# Fitting an antibody Fv to a lipocalin-type domain

The starting design is an antibody Fv of 222 residues that sits across several strands and an acidic loop of its target, a lipocalin/cytosolic fatty-acid binding domain-containing protein from Neoheterodontei. Every structure and every effect on binding described here comes from computation, not experiment.

Target sequence: MKDLVGKWKLDWDRNDNFEEYLKAVGLNILFRKAGKAVVPTEVIEQVDDDTWSLYVTASVRHSHLKFRFGEEVHETTMDGRKCVSTFSVNDDGVLVQYQRSLNPSVPDTVITRKRSSSNLFIQEYEAVGTKVKSTRKFIRLES

Starting design: VH: QVQLQESGAELVRPGASVKLSCKASGYNSPVFAINWVKQRPGQGLEWIGNILPLLGRTNYNQKFKDKATLTVDKSSNTAYIQLSSPTSEDSAVYYCTRFTLYERYWGQGTTLTVSA VL: DIQLTQSPALMSASPGEKVTMTCSASSSVSYMYWYQQKPRSSPKPWIYLTSKLASGVPARFSGSGSGTSYSLTISSMEAEDAATYYCQQKSNSTLTFGGGTKLELK

Predicted starting complex, target first:
Amino acid sequence: MKDLVGKWKLDWDRNDNFEEYLKAVGLNILFRKAGKAVVPTEVIEQVDDDTWSLYVTASVRHSHLKFRFGEEVHETTMDGRKCVSTFSVNDDGVLVQYQRSLNPSVPDTVITRKRSSSNLFIQEYEAVGTKVKSTRKFIRLES
Amino acid sequence: QVQLQESGAELVRPGASVKLSCKASGYNSPVFAINWVKQRPGQGLEWIGNILPLLGRTNYNQKFKDKATLTVDKSSNTAYIQLSSPTSEDSAVYYCTRFTLYERYWGQGTTLTVSA
Amino acid sequence: DIQLTQSPALMSASPGEKVTMTCSASSSVSYMYWYQQKPRSSPKPWIYLTSKLASGVPARFSGSGSGTSYSLTISSMEAEDAATYYCQQKSNSTLTFGGGTKLELK
Repeated sequence: MKDLVGKWKLDWDRNDNFEEYLKAVGLNILFRKAGKAVVPTEVIEQVDDDTWSLYVTASVRHSHLKFRFGEEVHETTMDGRKCVSTFSVNDDGVLVQYQRSLNPSVPDTVITRKRSSSNLFIQEYEAVGTKVKSTRKFIRLES
Repeated sequence: QVQLQESGAELVRPGASVKLSCKASGYNSPVFAINWVKQRPGQGLEWIGNILPLLGRTNYNQKFKDKATLTVDKSSNTAYIQLSSPTSEDSAVYYCTRFTLYERYWGQGTTLTVSA
Repeated sequence: DIQLTQSPALMSASPGEKVTMTCSASSSVSYMYWYQQKPRSSPKPWIYLTSKLASGVPARFSGSGSGTSYSLTISSMEAEDAATYYCQQKSNSTLTFGGGTKLELK
């Protein structure tokens, strides 16, 4: 988990299938095109022994989640979905976010975050109950 | 806390289909894999494979890919292992487990006896 | 798949003796897990993440290692420590166990 601490920016050229993911979670074509064009920055920090922070910025929008593993956190996603998320670390040391939609007609999402190298982390989105996955690659800013 | 409750002991004839179950309780996230582990009498532990309950994805030990089929019933929070064409070599205790980086939960084990 | 070789397969120790058993991996792994198993019981988590003791494990136990070489040590043997110990790792979406070290009270 500490290996994910840092400031990370989406590498636009390494953003696989994200528009199909947005379609699976119910965004219309206008919002899907807008979401595909966004290049977010993610900052992951450890606040104290038990508490972590995920800060996401994109253009004029931002979100900030403080979480403890296994505890529910309410959020509005950058694309406007109201969700309840839980964070955990699986057996591979991967940070897993189970993002449950409060709208029952919209699929839940599983988001994984895994450091692939010192300067690269891989974020995967999967819409639950579909076969739709998206892989997004983030490059470390400021070493 | 997580508890894994496995089905009861089974005695079957060779070739009879068998399906063992593992019900999780106290479980707060279905994103964690359920593993199956085999132990023959007086022998060590062998990993058979796992299943991700929320997504349905499976991973198998190559040795068991033609022997075991892992499934899940999401509504009952129950994982299953089905053994094809059981032989005496399949007589063993079968454990289900739920592992995270920090946690190693084991079921109590199910004894399968395959007798002629 | 990564093979784990535990040594020795069988050992004995008198009360108070220091006990060390090893687990060798065929290629480098990030972490090692250890389980204690007594007859007719499921394996119990003993050491996780190479060196951290599971809840309820006595402080006389320790784990160490890196890369391909890992060990479990008991600083002073007690009768209740007689059991079989297994090491375990996960890599490439697969888990492997060592063959076990059976520790007997002398």

HC and LC mark the binder's heavy and light chains, and unmarked residues belong to the target. Numbering runs sequentially along each chain.

In CDR-H1, HC P30 and HC V31 rest on Y98, while HC F32 lies against S88 and N90. In CDR-H2, HC L54 covers Y98, V110 and V128, and HC L55 and HC R57 meet E126. CDR-H3 follows the stretch from V89 to G93, where HC R104 pairs with D91 and is joined by LC K90 of CDR-L3.

## 1. HC R57N + HC F99K + LC K90R

HC R57 forms a salt bridge with E126, HC F99 rests on D91, and LC K90 pairs with D91 and D92. Would replacing all three improve predicted binding?

No, it is a large setback, and the candidate has no reliable placement on the target. Losing the charge pair with E126 may contribute, as may crowding positive side chains around D91.

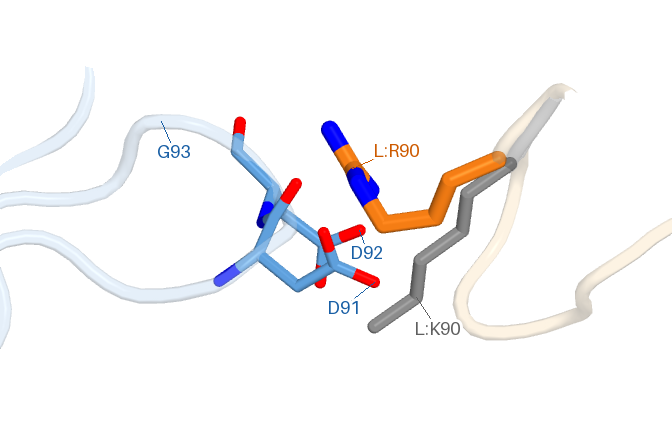
LC K90R laid onto the earlier pose, with the old side chain gray, the new one orange, and target D91, D92 and G93 blue. Only one of the repeated predictions is pictured each time, with dashes for its possible hydrogen bonds; only those that persist from model to model count as bonds in the text.

## 2. HC R57W + HC R104Y

These arginines pair with E126 and D91, respectively. With aromatic residues instead, is the design expected to keep, gain or lose binding?

It is likely to lose a great deal, and its position becomes uncertain. Neutral rings cannot form salt bridges, which probably outweighs any relief of repulsion between HC R57 and nearby K133.

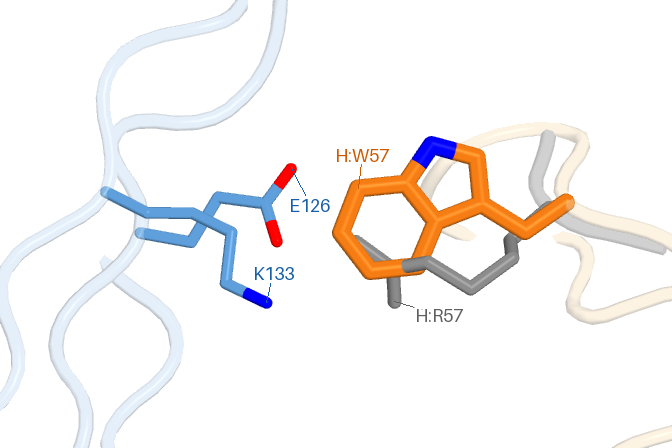
HC R57W laid onto the earlier pose, beside target E126 and K133.

## 3. HC F32G + HC L54M + HC L101I

HC F32 touches S88 and N90, and HC L54 covers Y98, V110 and V128. HC L101 meets V89 and G93 and shares a backbone hydrogen bond with N90. How do these substitutions change binding?

They sharply erode predicted binding, leaving no trustworthy contacts to inspect. Glycine removes a ring and may loosen CDR-H1, though either other substitution could also matter.

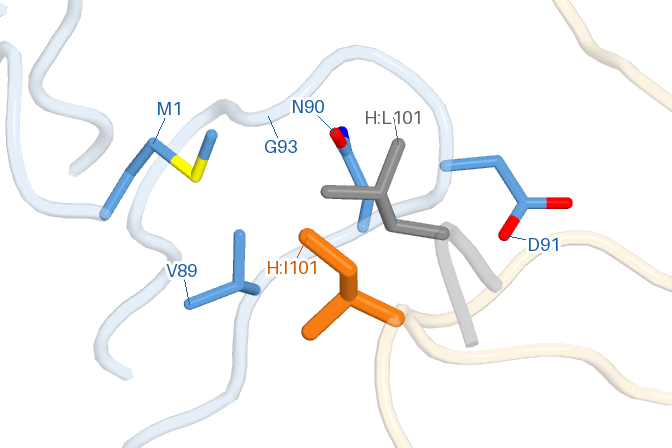
HC L101I with target M1, V89, N90, D91 and G93.

## 4. HC L54V + LC S93G

HC L54 sits on the hydrophobic patch of Y98, V110 and V128, while LC S93 makes no lasting contact. Would this candidate improve on the starting design?

Yes, it is a predicted improvement and becomes the best design so far. HC V54 still meets Y98 and V110, and LC G93 grazes D92. The shorter valine may fit more comfortably, or glycine may let CDR-L3 settle beside the acidic loop.

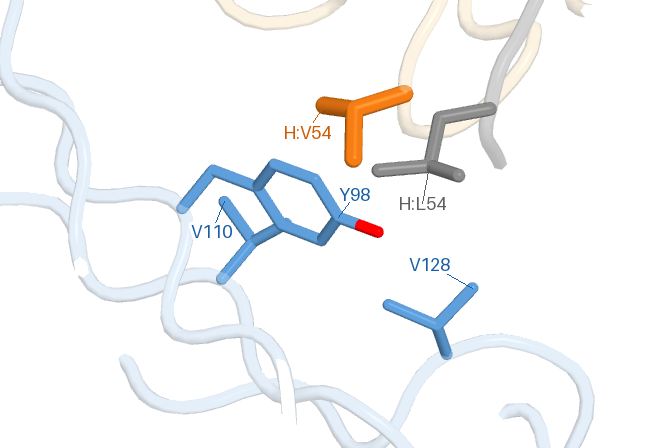
HC L54V with target Y98, V110 and V128.

## 5. HC Y102N + LC S91F + LC L95V

HC Y102 now lies against M1, F69 and V89, while LC S91 brushes D92 and LC L95 brushes D91. Should we expect this candidate to keep, gain or lose binding?

A heavy loss is predicted, with no dependable bound arrangement. Asparagine probably cannot replace a ring among hydrophobic neighbours, and phenylalanine may crowd the acidic loop.

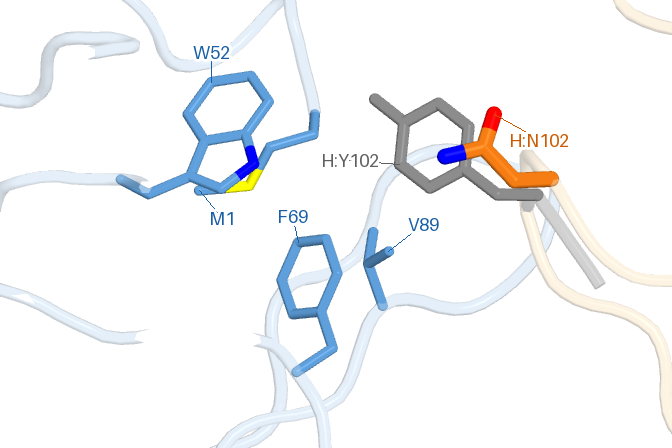
HC Y102N with target M1, W52, F69 and V89.

## 6. HC P30I + HC V31I + HC F32Y

In CDR-H1, HC P30 touches Y98, HC V31 meets S88, V96 and Y98, and HC F32 lies against G70 and S88. What does reworking this loop do to binding?

It boosts predicted binding, and all three substitutions join those of candidate 4. Both isoleucines contact Y98, HC I31 also reaches T86, and HC Y32 stays on S88. The unchanged HC N28 now rests against T86 and hydrogen-bonds to it. The loop seems to sit better on the strands, though no single substitution can take the credit.

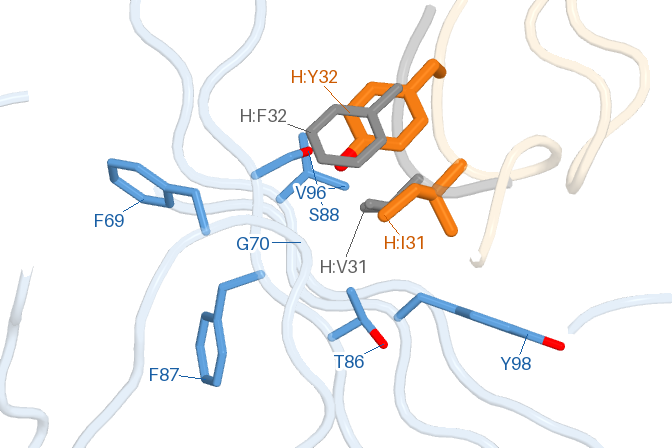
HC V31I + HC F32Y with target residues including G70, T86, S88, V96 and Y98.

## 7. HC E103D + LC M32V + LC T94V

None of these residues, in CDR-H3, CDR-L1 and CDR-L3 respectively, holds a contact with the target. Would changing them improve the best design so far?

No, the predicted change is lateral, so candidate 6 stays. The replacements also make no lasting contact, which probably explains the tolerance.

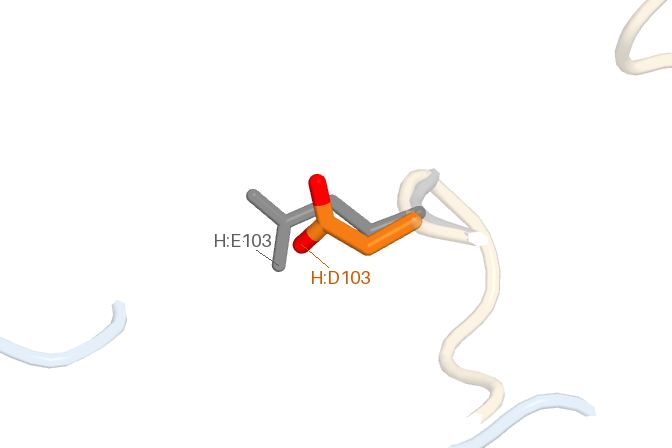
HC E103D, with no target residue near enough to draw.

## 8. HC E103D + LC S30K + LC M32V

Like the other two residues, LC S30 in CDR-L1 has no regular target partner. Is binding expected to hold, rise or fall?

It is likely to hold, and the candidate is set aside. None of the new residues engages the target, and HC F99 loses its contact with D91. Added positive charge seems to offer little without an acidic partner in reach.

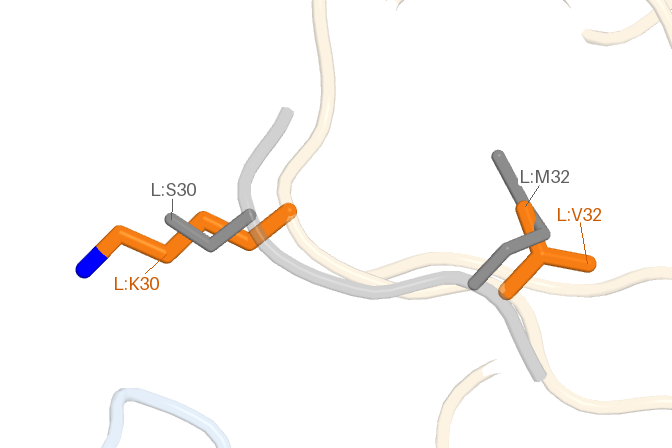
LC S30K + LC M32V, with no target residue near enough to draw.

## 9. HC A33S + HC L52F

HC A33 in CDR-H1 and HC L52 in CDR-H2 make no consistent contact. How does enlarging them affect binding?

It leaves predicted binding about as it is, and neither is kept. HC S33 stays out of contact, while HC F52 reaches V110. That extra contact may be too peripheral to matter.

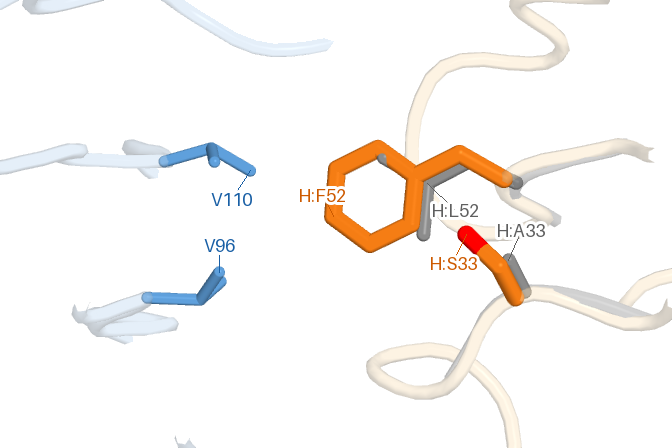
HC L52F + HC A33S with target V96 and V110.

## 10. HC E103D + LC M32V

Neither original residue engages the target. Would this pair alone improve on candidate 6?

No, it is a sideways move in predicted binding and is not adopted. Neither replacement finds a partner, suggesting again that these side chains can be shortened at little cost.

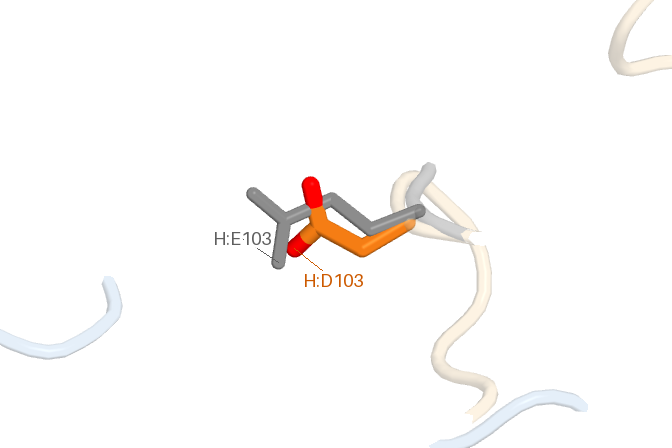
HC E103D, with no target residue within drawing range.

## 11. HC I31L + HC L55V + LC G93K

HC I31 touches T86 and Y98, HC L55 spans V110, E126 and V128, and LC G93 grazes D92. Is this candidate expected to keep, gain or lose binding?

It is likely to lose substantially. HC L31 keeps the same partners, but HC V55 reaches only E126, LC K93 has no stable contact, and HC N28 lets go of T86. Valine seems too short to cover the hydrophobic patch from here, and the loss at T86 may add to the cost.

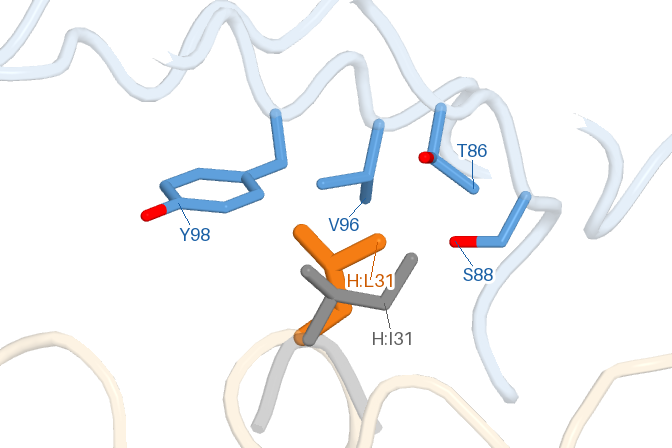
HC I31L with target T86, S88, V96 and Y98.

## 12. HC L52F + LC M32V

Neither HC L52 nor LC M32 regularly touches the target. How does replacing them together change binding?

Predicted binding stays much the same, so candidate 6 remains. HC F52 again meets V110, while LC V32 finds no partner. As in candidate 9, an added contact does not necessarily make a better interface.

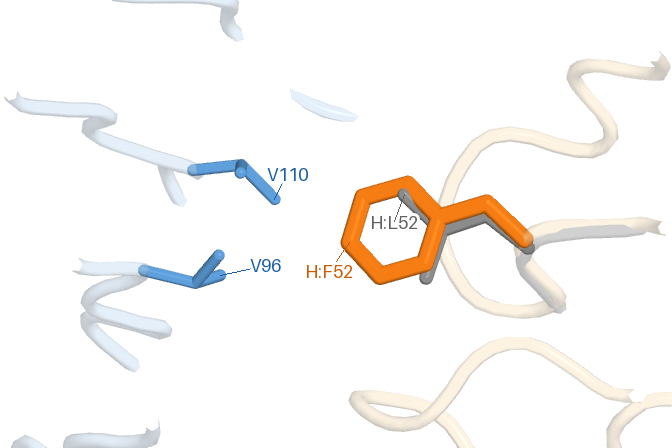
HC L52F with target V96 and V110.

## 13. HC I31M + HC Y32R + HC L55M

HC I31 rests on T86 and Y98, HC Y32 on S88, and HC L55 on V110, E126 and V128. Would longer, more flexible side chains improve the design?

No, they bring a major predicted setback, and the binder cannot be placed with confidence. These strands may favor the more defined shapes of branched and aromatic residues.

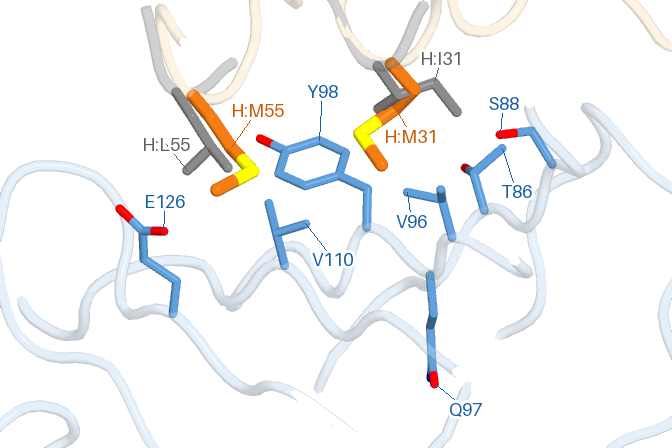
HC I31M + HC L55M laid onto the earlier pose, near target T86, S88, Y98, V110 and E126.

## 14. HC N28Y + HC L55D + HC F99N

HC N28 hydrogen-bonds to T86, HC L55 covers V110, E126 and V128, and HC F99 leans on D91. Should binding be expected to hold, rise or fall?

It is likely to fall steeply. The binder shifts, bringing HC Y28 onto Y98 and HC Y27 against Y98 and R100, with a hydrogen bond to the latter. HC N99 still meets D91, but HC I30 and HC V54 leave Y98, and HC I31 leaves T86. HC D55 holds no contact, plausibly because aspartate suits neither the valines nor the negative E126.

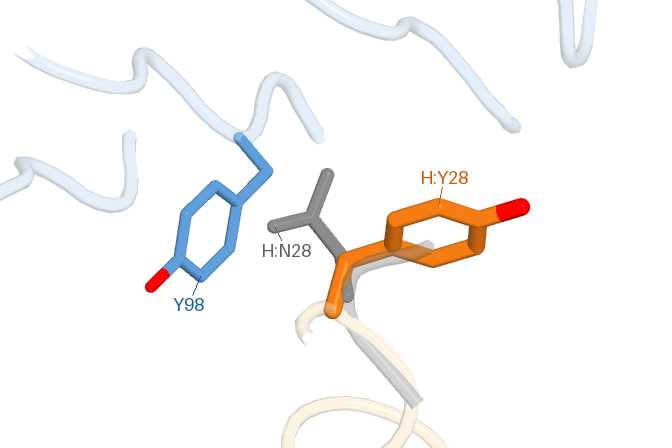
HC N28Y beside target Y98, with the old binder laid onto the new pose.

## 15. HC Y32M + HC L101R

HC Y32 touches S88, while HC L101 lies against V89 and G93, its backbone now hydrogen-bonded to that of V89. What do these substitutions do to binding?

They severely erode predicted binding. HC M32 meets S88 and N90. HC R101 touches G93 and hydrogen-bonds to the backbones of N90 and D92, but leaves V89. HC I31 trades T86 for V96, HC N28 stops packing against T86, and HC Y102 leaves F69. The new polar contacts apparently cannot repay the lost packing.

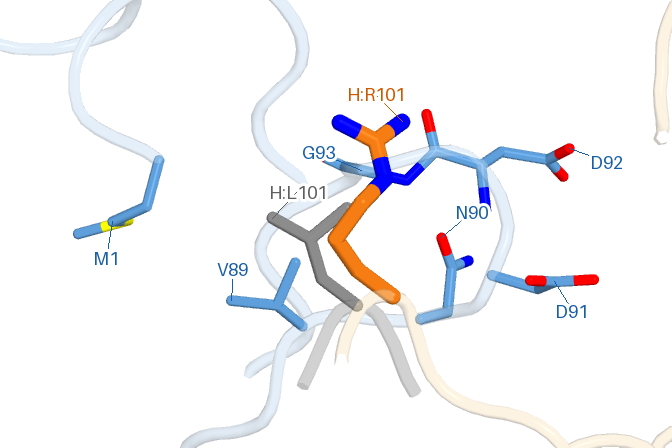
HC L101R with target M1 and the stretch from V89 to G93.

## 16. HC I30Y + HC T100Y + LC K90H

HC I30 rests on Y98, HC T100 skims V89, N90 and D91, and LC K90 forms salt bridges with D91 and D92. Would this candidate improve on the best design so far?

No, it is a large predicted setback, with no convincing placement. Histidine, usually uncharged, is probably a poor partner for the aspartates, and the tyrosines may be too bulky.

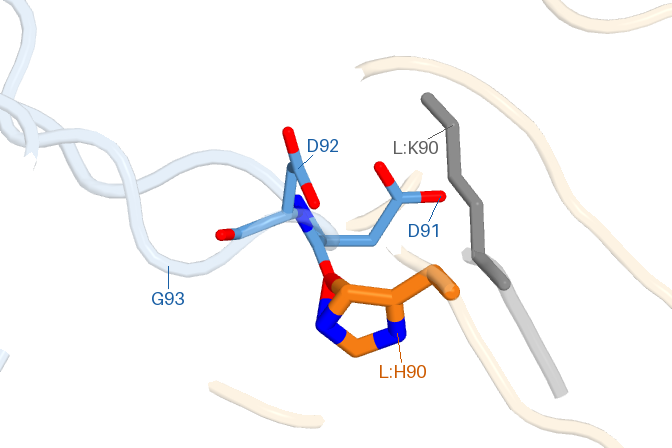
LC K90H with target D91, D92 and G93.

## 17. HC Y32S + HC L55V

HC Y32 lies on S88, and HC L55 spans V110, E126 and V128. With both made smaller, is the design expected to keep, gain or lose binding?

It is likely to lose heavily. HC S32 has no lasting contact, and HC V55 retains only E126. HC N28 and HC I31 both leave T86, although HC Y27 gains G70 and HC I31 gains V96. The resemblance to candidate 11 casts suspicion on HC L55V, but neither candidate isolates it.

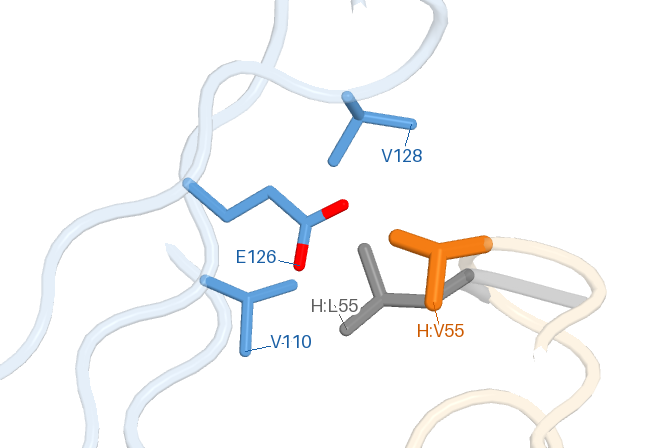
HC L55V with target V110, E126 and V128.

## What does this target want from a binder?

The best design overall is candidate 6, carrying HC P30I + HC V31I + HC F32Y + HC L54V + LC S93G. It is predicted to bind far better than the start, with moderate confidence in the modelled interface.

Final design: VH: QVQLQESGAELVRPGASVKLSCKASGYNSIIYAINWVKQRPGQGLEWIGNILPVLGRTNYNQKFKDKATLTVDKSSNTAYIQLSSPTSEDSAVYYCTRFTLYERYWGQGTTLTVSA VL: DIQLTQSPALMSASPGEKVTMTCSASSSVSYMYWYQQKPRSSPKPWIYLTSKLASGVPARFSGSGSGTSYSLTISSMEAEDAATYYCQQKSNGTLTFGGGTKLELK

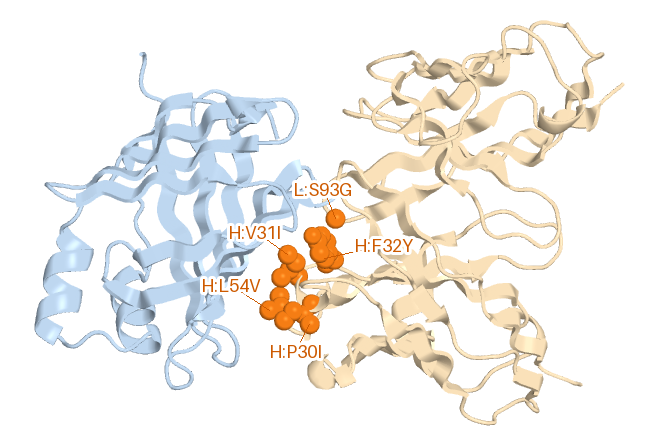
The final complex, with the target pale blue, the binder pale orange, and side chains that differ from the start as orange spheres.

On the strands, the predictions favor branched hydrophobic side chains around Y98, V110 and neighbouring V128: HC I30, HC I31, a compact HC V54 and the longer HC L55. Beside them, they favor an aromatic HC Y32 against S88 and a hydrogen bond from HC N28 to T86.

Around the acidic loop, they favor positive HC R104 and LC K90 facing the aspartates, with HC F99 against D91 and the hydrophobic surfaces of HC L101 and HC Y102 around V89. HC R57 supplies a separate salt bridge to E126.

Because substitutions come in groups, these preferences remain inferences. The predictions argue against removing the salt bridges, shortening HC L55, giving up the ring of HC Y32, or putting charges on hydrophobic contacts. Changes outside the interface appear tolerated but bring no predicted gain.